# Antibody contacts with a Metallosphaera DUF3211 protein

The antibody Fv covered a surface of the Metallosphaera DUF3211 domain-containing protein where a helix, bearing basic side chains, leucines and glycines, lay beside strands and a loop with hydrophobic residues. All structures and binding effects described here were predicted, and none was measured.

Target sequence: MILELSVGTSHDVESLRIILSDPYFVLPAIFPSIKELKILGGSFQGYANYLGIEHEVSGNIYISKNEVTYPFTLSKGKNLGAGKLTFYLTPGRVLIRLEYEGWMERLAGGLLRGWVKKFSNDLEEKVRMERIKRKI

Starting design: VH: EVQLVQSGAEVKKPGESLKISCKGSGYSFTSYYIGWVRQMPGKGLEWMGIIDLSNSKTRYSPSFQGQVTISADKSISTAYLQWSSLKASDTAMYYCARFDDDDDYGFPFDYWGQGTLVTVSS VL: QSVLTQPPSVSGAPGQRVTISCTGSSSNFGEDNFVHWYQQLPGTAPKLLIYGNEERPSGVPDRFSGSKSGTSASLAITGLQSEDEADYYCQSIDNNGTLLVFGGGTKLTVL

Predicted structure:
């Protein structure tokens, strides 16, 4: 499953890079049930749940001048799903790319698509509020 | 051959406790979920909750949270639905059904038990 | 809210085509959700008829078909037979992935 969304923004690339590279800002929007989120040296780990199916979410955060990338794995026992959420940052625009395949690809992919679409629709206001909190 | 066999019909009075069972056979019991579904007389299907048999974690419909307990005994391939104090409004048919945790389509119940009729009257 | 709406009844003569609709609210029945269909013959447990909007389990005749467009799904039965007289339920999950939701059911009468 691949989703690409283009979002217009008034926020500068540097502010977007700072905020979108924060897993405590991004991951709860993409995994609404995420809990016990832990960050260590550019890696993240947590647990998410849908319909009583608890699974581990883990991955990394890669940051460059114009790109923030969250490769992630969903795991439950032997079952593995692989995904990647990428923000491409240019003046006036954020391109959001989501990829997912593997465990429960259709269901998990559909839920992720819906949550990423909601995040994209709310992005301008969510970043505005976060910049106020951080005074940036 | 996949089978879900439920315990027999029950006739109870209000205030009594009850535990009904659903025994799975012909498949790897702990690789699936068991859901419980209520059907009141002449009414439709209502999802009550599920149990993940790999870890015994449960999820309840908001309408049934705190009203029933879902549990399992993996050693005998059996799931349970339990009331601590029955009400007359608990009179219904109760089904167990399974779904595969590796299903891409999100919880189609592929096999159903035969149902357990519970009658609660004074 | 999380209610899937089905017509209470539909009818058709033997050999005809009938359809049964399943419609969710826009807040709870999204484009990316899958719909499953169950047949409940009188006095029996439900049986999975269609899953993932359009897939048939082994043993279900191809005269049963499903489709979904937006927030509306449909079960179609062609070549209607008297043994198709049953209650039909749609089922999905909500947009948050937290609830299993059944439709209210549709009684199919074969005339």
């Amino acid at each position: 499953m691949i989703l690409e969304l283009s979002v217009g923004t008034s926020h500068d690339v540097e502010s977007l890079r700072i905020i979108l590279s924060d897993p405590y800002f991004v991951l709860p929007a993409i995994f609404p049930s995420i809990k016990e989120l832990k960050i260590l040296g550019g890696s993240f780990q947590g647990y998410a749940n849908y319909l009583g199916i608890e699974h581990e979410v883990s991955g990394n955060i890669y940051i460059s001048k114009n790109e923030v990338t969250y490769p992630f794995t969903l795991s439950k026992g032997k079952n593995l799903g692989a995904g990647k959420l990428t923000f491409y940052l240019t003046p006036g625009r954020v391109l959001i790319r989501l990829e997912y395949e593997g465990w429960m690809e259709r269901l998990a992919g559909g839920l992720l698509r819906g949550w990423v679409k909601k995040f994209s629709n709310d992005l301008e206001e969510k970043v505005r509020m976060e910049r106020i909190k951080r005074k940036i | 051959e996949v089978q879900l066999v439920q315990s027999g019909a029950e006739v109870k009075k209000p205030g009594e406790s009850l535990k009904i069972s659903c025994k799975g056979s012909g498949y790897s019991f702990t690789s699936y979920y068991i859901g419980w579904v209520r059907q009141m007389p002449g009414k439709g299907l209502e999802w009550m909750g599920i149990i993940d048999l790999s870890n015994s974690k449960t999820r309840y419909s908001p309408s049934f949270q705190g009203q029933v307990t879902i549990s399992a005994d993996k050693s005998i391939s059996t799931a349970y639905l339990q009331w601590s104090s029955l009400k007359a409004s608990d009179t219904a048919m109760y089904y167990c059904a399974r779904f595969d945790d590796d299903d891409d389509y999100g919880f189609p119940f592929d096999y159903w038990g035969q149902g357990t009729l519970v009658t609660v009257s004074s | 809210q999380s209610v899937l709406t089905q017509p209470p009844s539909v009818s058709g003569a033997p050999g005809q085509r009938v359809t049964i609709s399943c419609t969710g609210s826009s807040s709870n029945f999204g484009e990316d959700n899958f719909v499953h269909w169950y047949q409940q013959l009188p006095g029996t447990a439900p049986k999975l008829l269609i899953y993932g909007n359009e897939e048939r389990p082994s043993g279900v005749p191809d005269r049963f078909s499903g489709s979904k467009s937006g927030t509306s799904a449909s079960l179609a039965i062609t070549g209607l037979q008297s043994e198709d007289e049953a209650d039909y339920y749609c089922q999905s999950i909500d947009n948050n992935g937290t609830l299993l939701v059944f439709g209210g059911g549709t009684k199919l009468t074969v005339l």

Binder residues carry the prefix H: (heavy chain) or L: (light chain), and target residues carry none. Numbering is sequential along each chain rather than by an antibody scheme. Each mutant was made from, and compared with, the working design, meaning the best up to that point.

## The helix face and the neighbouring loop

Together, H:Asp101→Pro and L:Asp32→Phe improved predicted target engagement over the starting design, which could not be placed reliably on the target. H:Pro101 in CDR-H3 rested on Ile53, while L:Phe32 in CDR-L1 lay against Gly110, Arg113 and Gly114. Glycines leave a helix surface open to a flat ring, which may have helped, although neither substitution was tested alone. Both were carried forward.

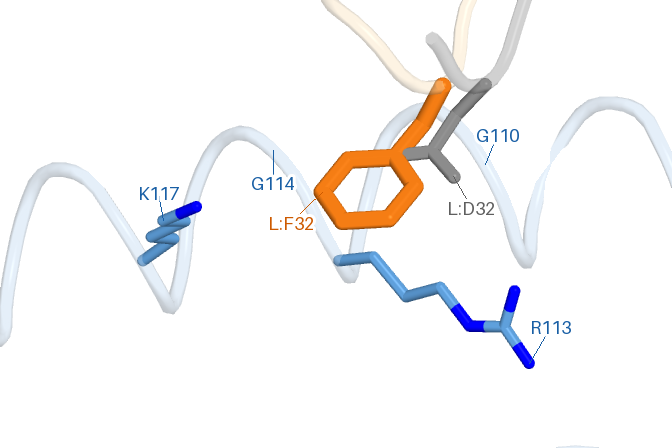
L:Asp32→Phe beside Gly110, Arg113, Gly114 and Lys117, with the old side chain gray, the new one orange and target residues blue. Only one of the repeated predictions is pictured each time, with dashes for its possible hydrogen bonds; the description keeps to bonds found in a majority of the models.

The sequence containing H:Tyr105→Ser was predicted to bind about as tightly as the working design. The tyrosine had leaned on Arg106, which serine only grazed, suggesting that this ring contributed little. Tyrosine was retained.

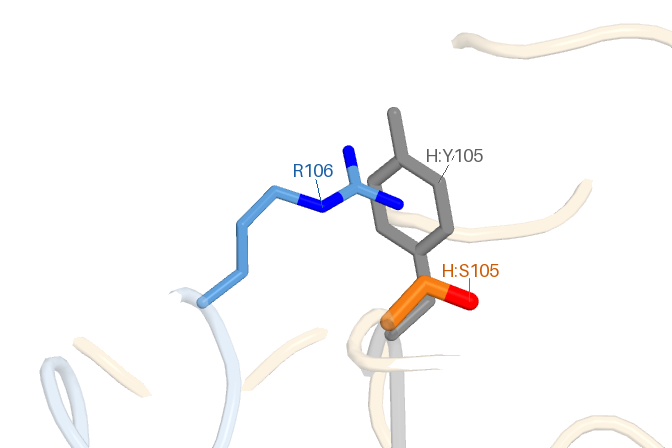
H:Tyr105→Ser beside Arg106.

Swapped into the working design, H:Arg59→Ser and L:Asp94→Met left computed binding essentially unaltered and were not kept. The arginine's packing on Gly52 gave way to glancing contacts with Leu51 and Gly52. Methionine lost the aspartate's faint contact with Leu111, and L:Ile93 also left that residue, all at no evident net cost.

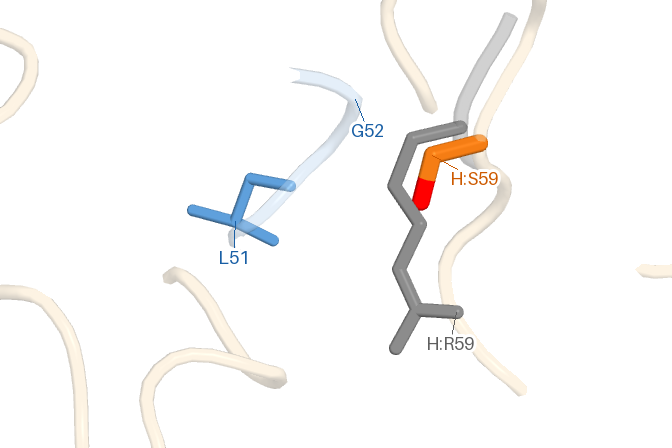
H:Arg59→Ser beside Leu51 and Gly52.

## Arg106 and the helix glycines

The predicted effect of L:Phe34→Asp was a large improvement in engagement, and the substitution was adopted. Phenylalanine had packed against Arg106, whereas aspartate formed a salt bridge with it. H:Asp104 gave up its own salt bridge and hydrogen bond to Arg106, H:Asp102 gained a hydrogen bond to Asn79, and L:Ile93 settled on Leu107. The arginine's positive charge was apparently better served by a carboxylate from CDR-L1.

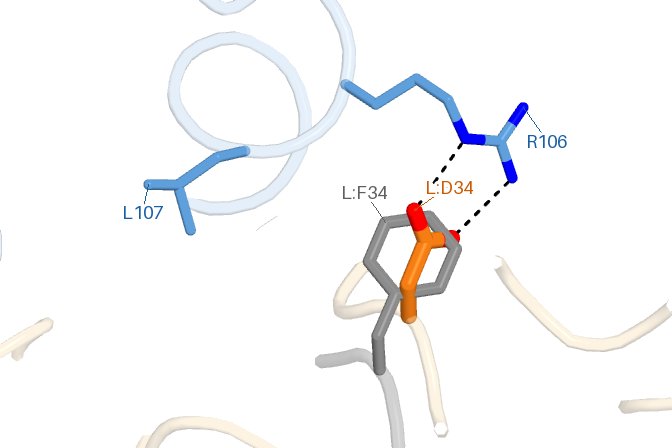
L:Phe34→Asp with Arg106 and Leu107.

The mutant containing H:Tyr105→Trp and L:Asn33→Met bound with much the same modelled tightness and was set aside. Tryptophan lay on Arg106 as tyrosine had. Methionine packed against Gly110 and Leu111, which asparagine had scarcely reached, but the added contact brought the pair no clear benefit.

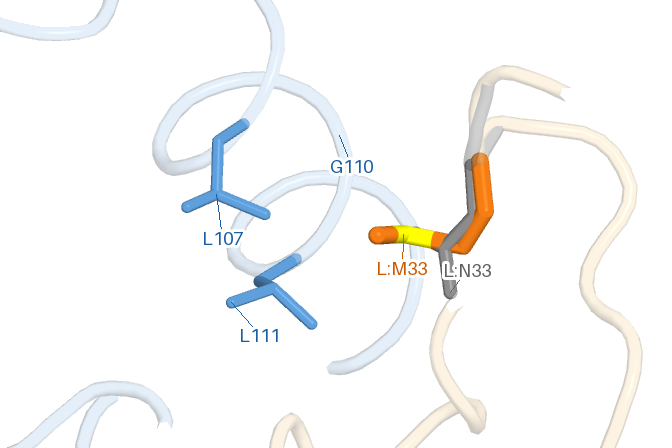
L:Asn33→Met with Leu107, Gly110 and Leu111.

Introducing H:Tyr105→Glu and L:Phe32→Leu severely impaired predicted binding, and both were discarded. Glutamate still lay against Arg106. Leucine, however, made no lasting contact, whereas the ring had by then spanned Leu3, Gly110, Arg113, Gly114 and Lys117. The bond from H:Asp102 to Asn79 also disappeared. Since H:Tyr105 had tolerated other replacements, losing L:Phe32 seemed the likelier cause, though glutamate may have contributed.

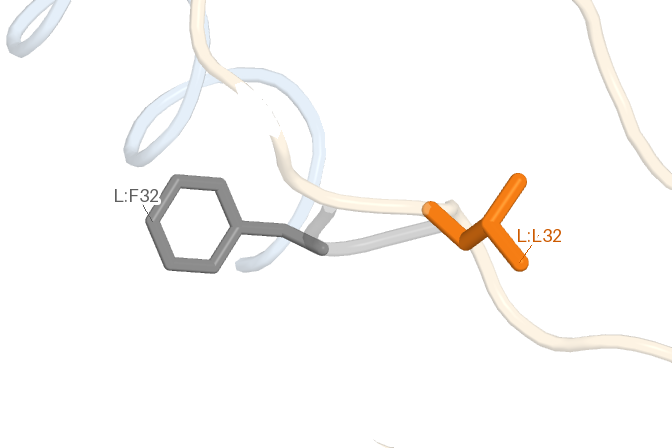
L:Phe32→Leu, with the old binder laid onto the new pose and no target residue near enough to draw.

Computed engagement fell steeply with L:Gly52→Val and L:Asn53→Met, so CDR-L2 stayed as it was. The glycine backbone had hydrogen-bonded to Arg106. Valine merely brushed that residue, as did both the asparagine and the methionine next to it. H:Asp104 lost its backbone bond with Leu107, and L:Phe32 left Lys117. A branched side chain may have prevented the close approach that glycine allowed.

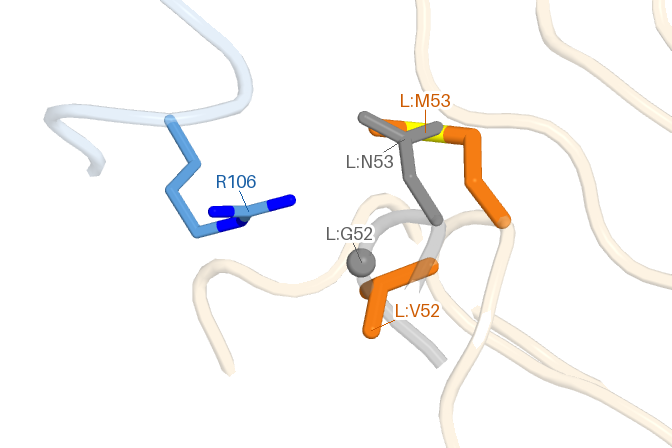
L:Gly52→Val and L:Asn53→Met beside Arg106.

## The surface beneath CDR-H3 and CDR-L1

The sequence containing H:Asp103→Ser and L:Asn33→Leu was predicted to bind more tightly and became the working design. Serine, like aspartate, only skimmed Met104, while leucine turned a marginal contact with Gly110 and Leu111 into packing. H:Arg59 gained a hydrogen bond to Asn49 as H:Asp102 lost its bond to Asn79. Leucine plausibly suited this nonpolar patch, but methionine had reached it without a gain, so side-chain shape or the removal of a CDR-H3 charge may also have mattered.

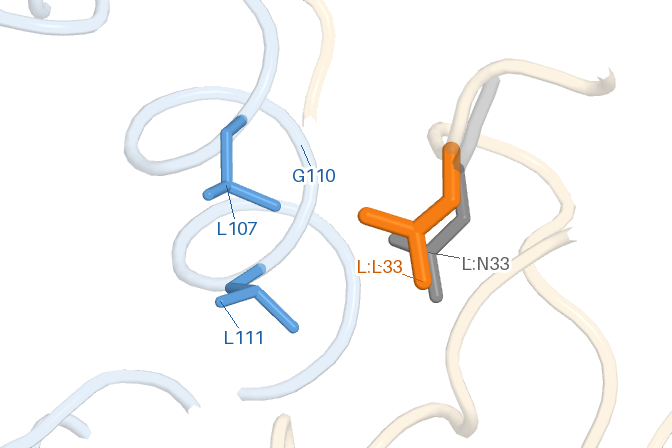
L:Asn33→Leu with Leu107, Gly110 and Leu111.

Placed in this design, H:Phe107→Ile and L:Leu33→His weakened modelled binding and were dropped. Isoleucine kept the ring's contacts with Leu51 and Leu107 but missed Ile53, and histidine kept Leu111 but missed Gly110. Polar contacts shifted elsewhere, including a new salt bridge from H:Asp52 to Lys76, yet apparently did not offset the reduced packing.

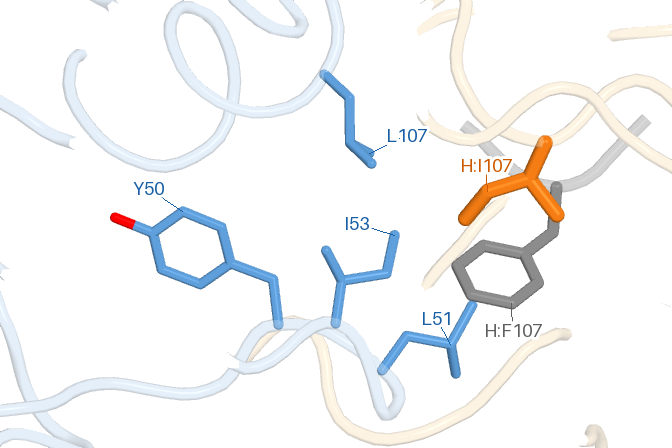
H:Phe107→Ile among Tyr50, Leu51, Ile53 and Leu107.

With H:Gly106→Leu and L:Phe32→Gly, predicted engagement was greatly reduced, and neither was retained. No reliable binding arrangement emerged, so new contacts could not be assigned. Removing the ring that covered the helix was a plausible cause, as was adding bulk where H:Gly106 had just reached Leu107.

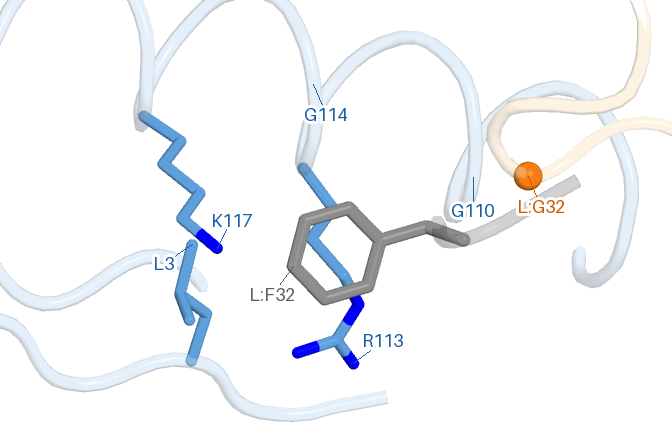
L:Phe32→Gly with Leu3, Gly110, Arg113, Gly114 and Lys117.

The mutant carrying H:Phe107→Arg and L:Leu33→Gly was expected to bind far more loosely and was rejected. Arginine reached Leu51 and Ile53 but not Leu107, and glycine gave up the packing on Gly110 and Leu111. H:Asp104 rearranged its hydrogen bonds, and L:Phe32 lost Lys117. Placing a charge among hydrophobic residues and uncovering the helix could each have been costly.

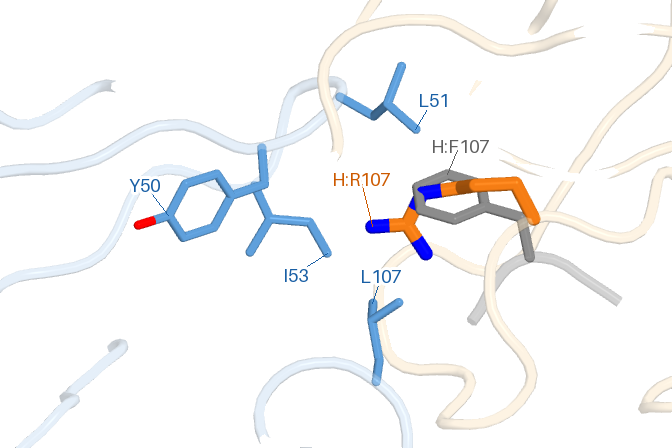
H:Phe107→Arg among Tyr50, Leu51, Ile53 and Leu107.

## The periphery and the backbone contacts

Swapping in H:Ser28→Thr and L:Asn28→Lys strengthened predicted binding, and both were carried forward. Neither position contacted the target consistently, before or after. H:Asp102 regained its hydrogen bond to Asn79 and L:Glu31 ceased to pack on Lys117, but the contacts did not clearly explain the gain.

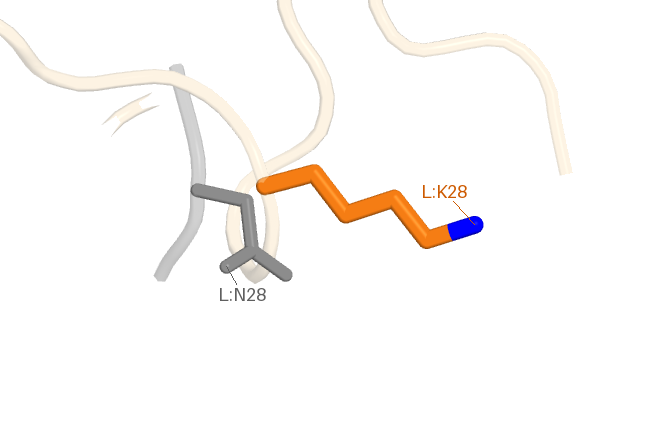
L:Asn28→Lys, with no target residue near enough to draw.

The computed effect of H:Asp104→Arg with L:Gly97→Trp was a large loss of engagement, and the pair was not kept. Aspartate had hydrogen-bonded to the Glu105 backbone and paired its own backbone with that of Leu107. Arginine formed a salt bridge with Glu105 and a backbone bond with Arg106, but brought its charge close to the like charge of Arg106. In CDR-L3, tryptophan exchanged the glycine's backbone bond with Leu51 for packing on Leu111, Gly114 and Trp115, and L:Leu100 also left Leu51. Repulsion and a loosened hold on the target loop may have outweighed the new contacts.

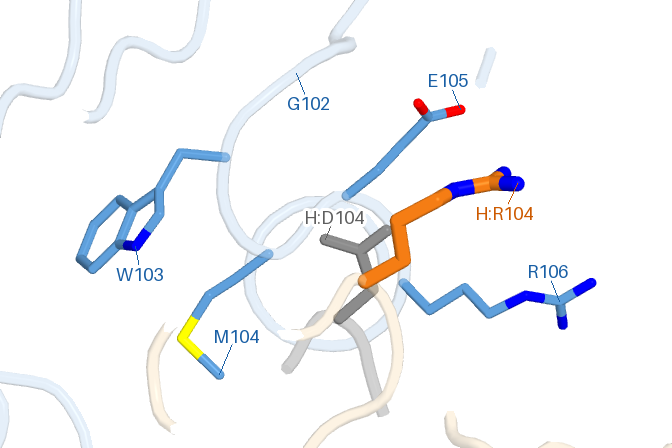
H:Asp104→Arg with Gly102, Trp103, Met104, Glu105 and Arg106.

## Around Leu51, Ile53 and Trp115

The sequence containing L:Thr98→Trp was predicted to bind more loosely, so threonine stayed. Both side chains only grazed Leu51, and the L:Gly52 backbone gained a hydrogen bond to Arg106, leaving the decline unexplained by the contacts.

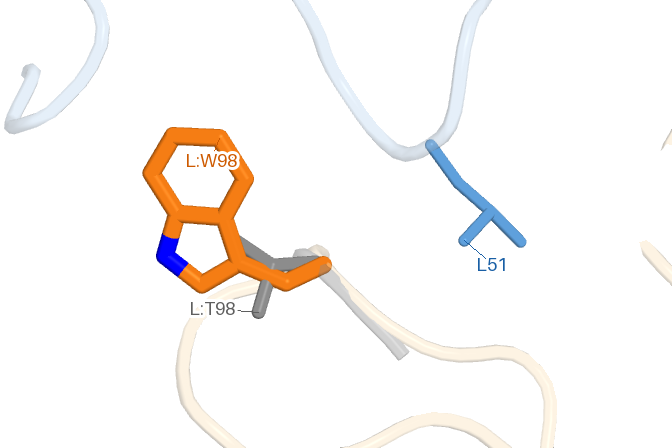
L:Thr98→Trp beside Leu51.

Introduced together, H:Tyr33→Gln and L:Asn96→Asp impaired modelled binding and were discarded. Tyrosine had rested on Ile53, whereas glutamine made only slight contact with Leu51, Gly52 and Ile53. Aspartate, like asparagine, skirted Leu111 and Trp115. Although H:Arg59 gained packing on Leu51, either the missing ring or a charge near nonpolar residues could have accounted for the loss.

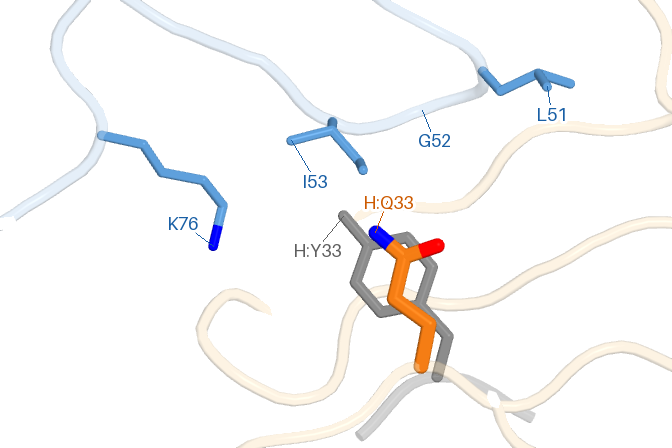
H:Tyr33→Gln with Leu51, Gly52, Ile53 and Lys76.

Predicted engagement was reduced by L:Glu54→Asp with L:Asn96→Asp, and neither was adopted. The first position stayed clear of the target, and the second remained at the edge of Leu111 and Trp115. H:Asp52 gained a salt bridge to Lys76 and H:Arg59 packed on Leu51, so the contacts offered no explanation. The recurrence of L:Asp96 cast suspicion on it without isolating its effect.

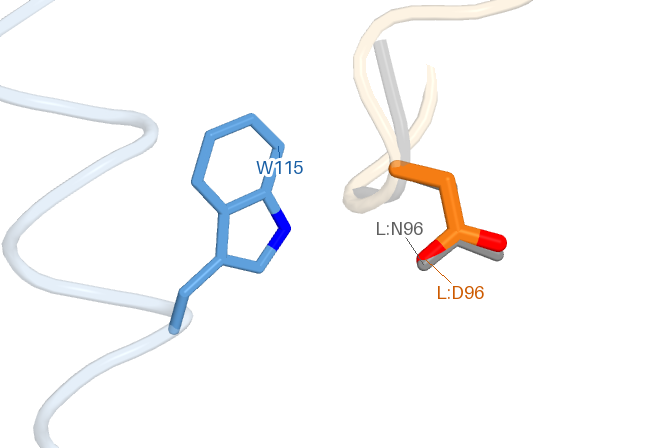
L:Asn96→Asp beside Trp115.

The mutant containing H:Tyr33→Gln and H:Phe99→Met was computed to bind more loosely and was not retained. Here glutamine preserved the packing on Ile53, and neither H:Phe99 nor its replacement held a target contact. Contacts were gained elsewhere with Lys76, Leu51 and Arg106. The cause was therefore unclear, though either ring may have helped to shape the binder's loops.

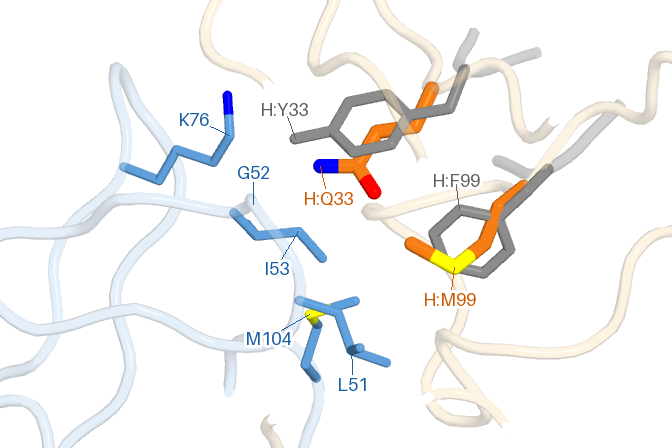
H:Tyr33→Gln and H:Phe99→Met with Leu51, Gly52, Ile53, Lys76 and Met104.

## The interface as a whole

The best design combined H:Ser28→Thr, H:Asp101→Pro, H:Asp103→Ser, L:Asn28→Lys, L:Asp32→Phe, L:Asn33→Leu and L:Phe34→Asp. It was predicted to bind far better than the starting design, with a confidently modelled interface.

Final design: VH: EVQLVQSGAEVKKPGESLKISCKGSGYTFTSYYIGWVRQMPGKGLEWMGIIDLSNSKTRYSPSFQGQVTISADKSISTAYLQWSSLKASDTAMYYCARFDPDSDYGFPFDYWGQGTLVTVSS VL: QSVLTQPPSVSGAPGQRVTISCTGSSSKFGEFLDVHWYQQLPGTAPKLLIYGNEERPSGVPDRFSGSKSGTSASLAITGLQSEDEADYYCQSIDNNGTLLVFGGGTKLTVL

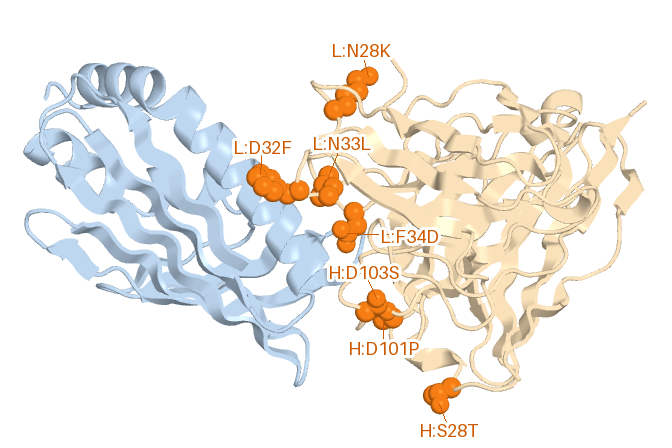
The whole final complex, with the target pale blue, the binder pale orange and side chains that differ from the start as orange spheres.

Along the helix, the predictions favored an aromatic, an aliphatic and an acidic residue in succession: L:Phe32 over Gly110 and Gly114, L:Leu33 against Gly110 and Leu111, and L:Asp34 paired with Arg106. Only the last was shown to help on its own. Around Leu51 and Ile53 they favored nonpolar cover, with the ring of H:Phe107 bridging to Leu107, supported by H:Tyr33, H:Trp47, H:Ile50 and L:Leu100. H:Asp104 and L:Gly97 supplied hydrogen bonds to the target backbone, and salt bridges from H:Lys57 to Glu54 and from L:Glu31 to Lys117 were present but untested.

Although most of the evidence came from paired substitutions, the predictions argued against shrinking L:Phe32, replacing H:Phe107 or H:Tyr33, placing a positive charge beside Arg106, or introducing an acid at L:Asn96. They also favored keeping L:Gly52, L:Gly97, L:Thr98 and H:Gly106 small, since every mutant that enlarged one of them had weaker predicted binding.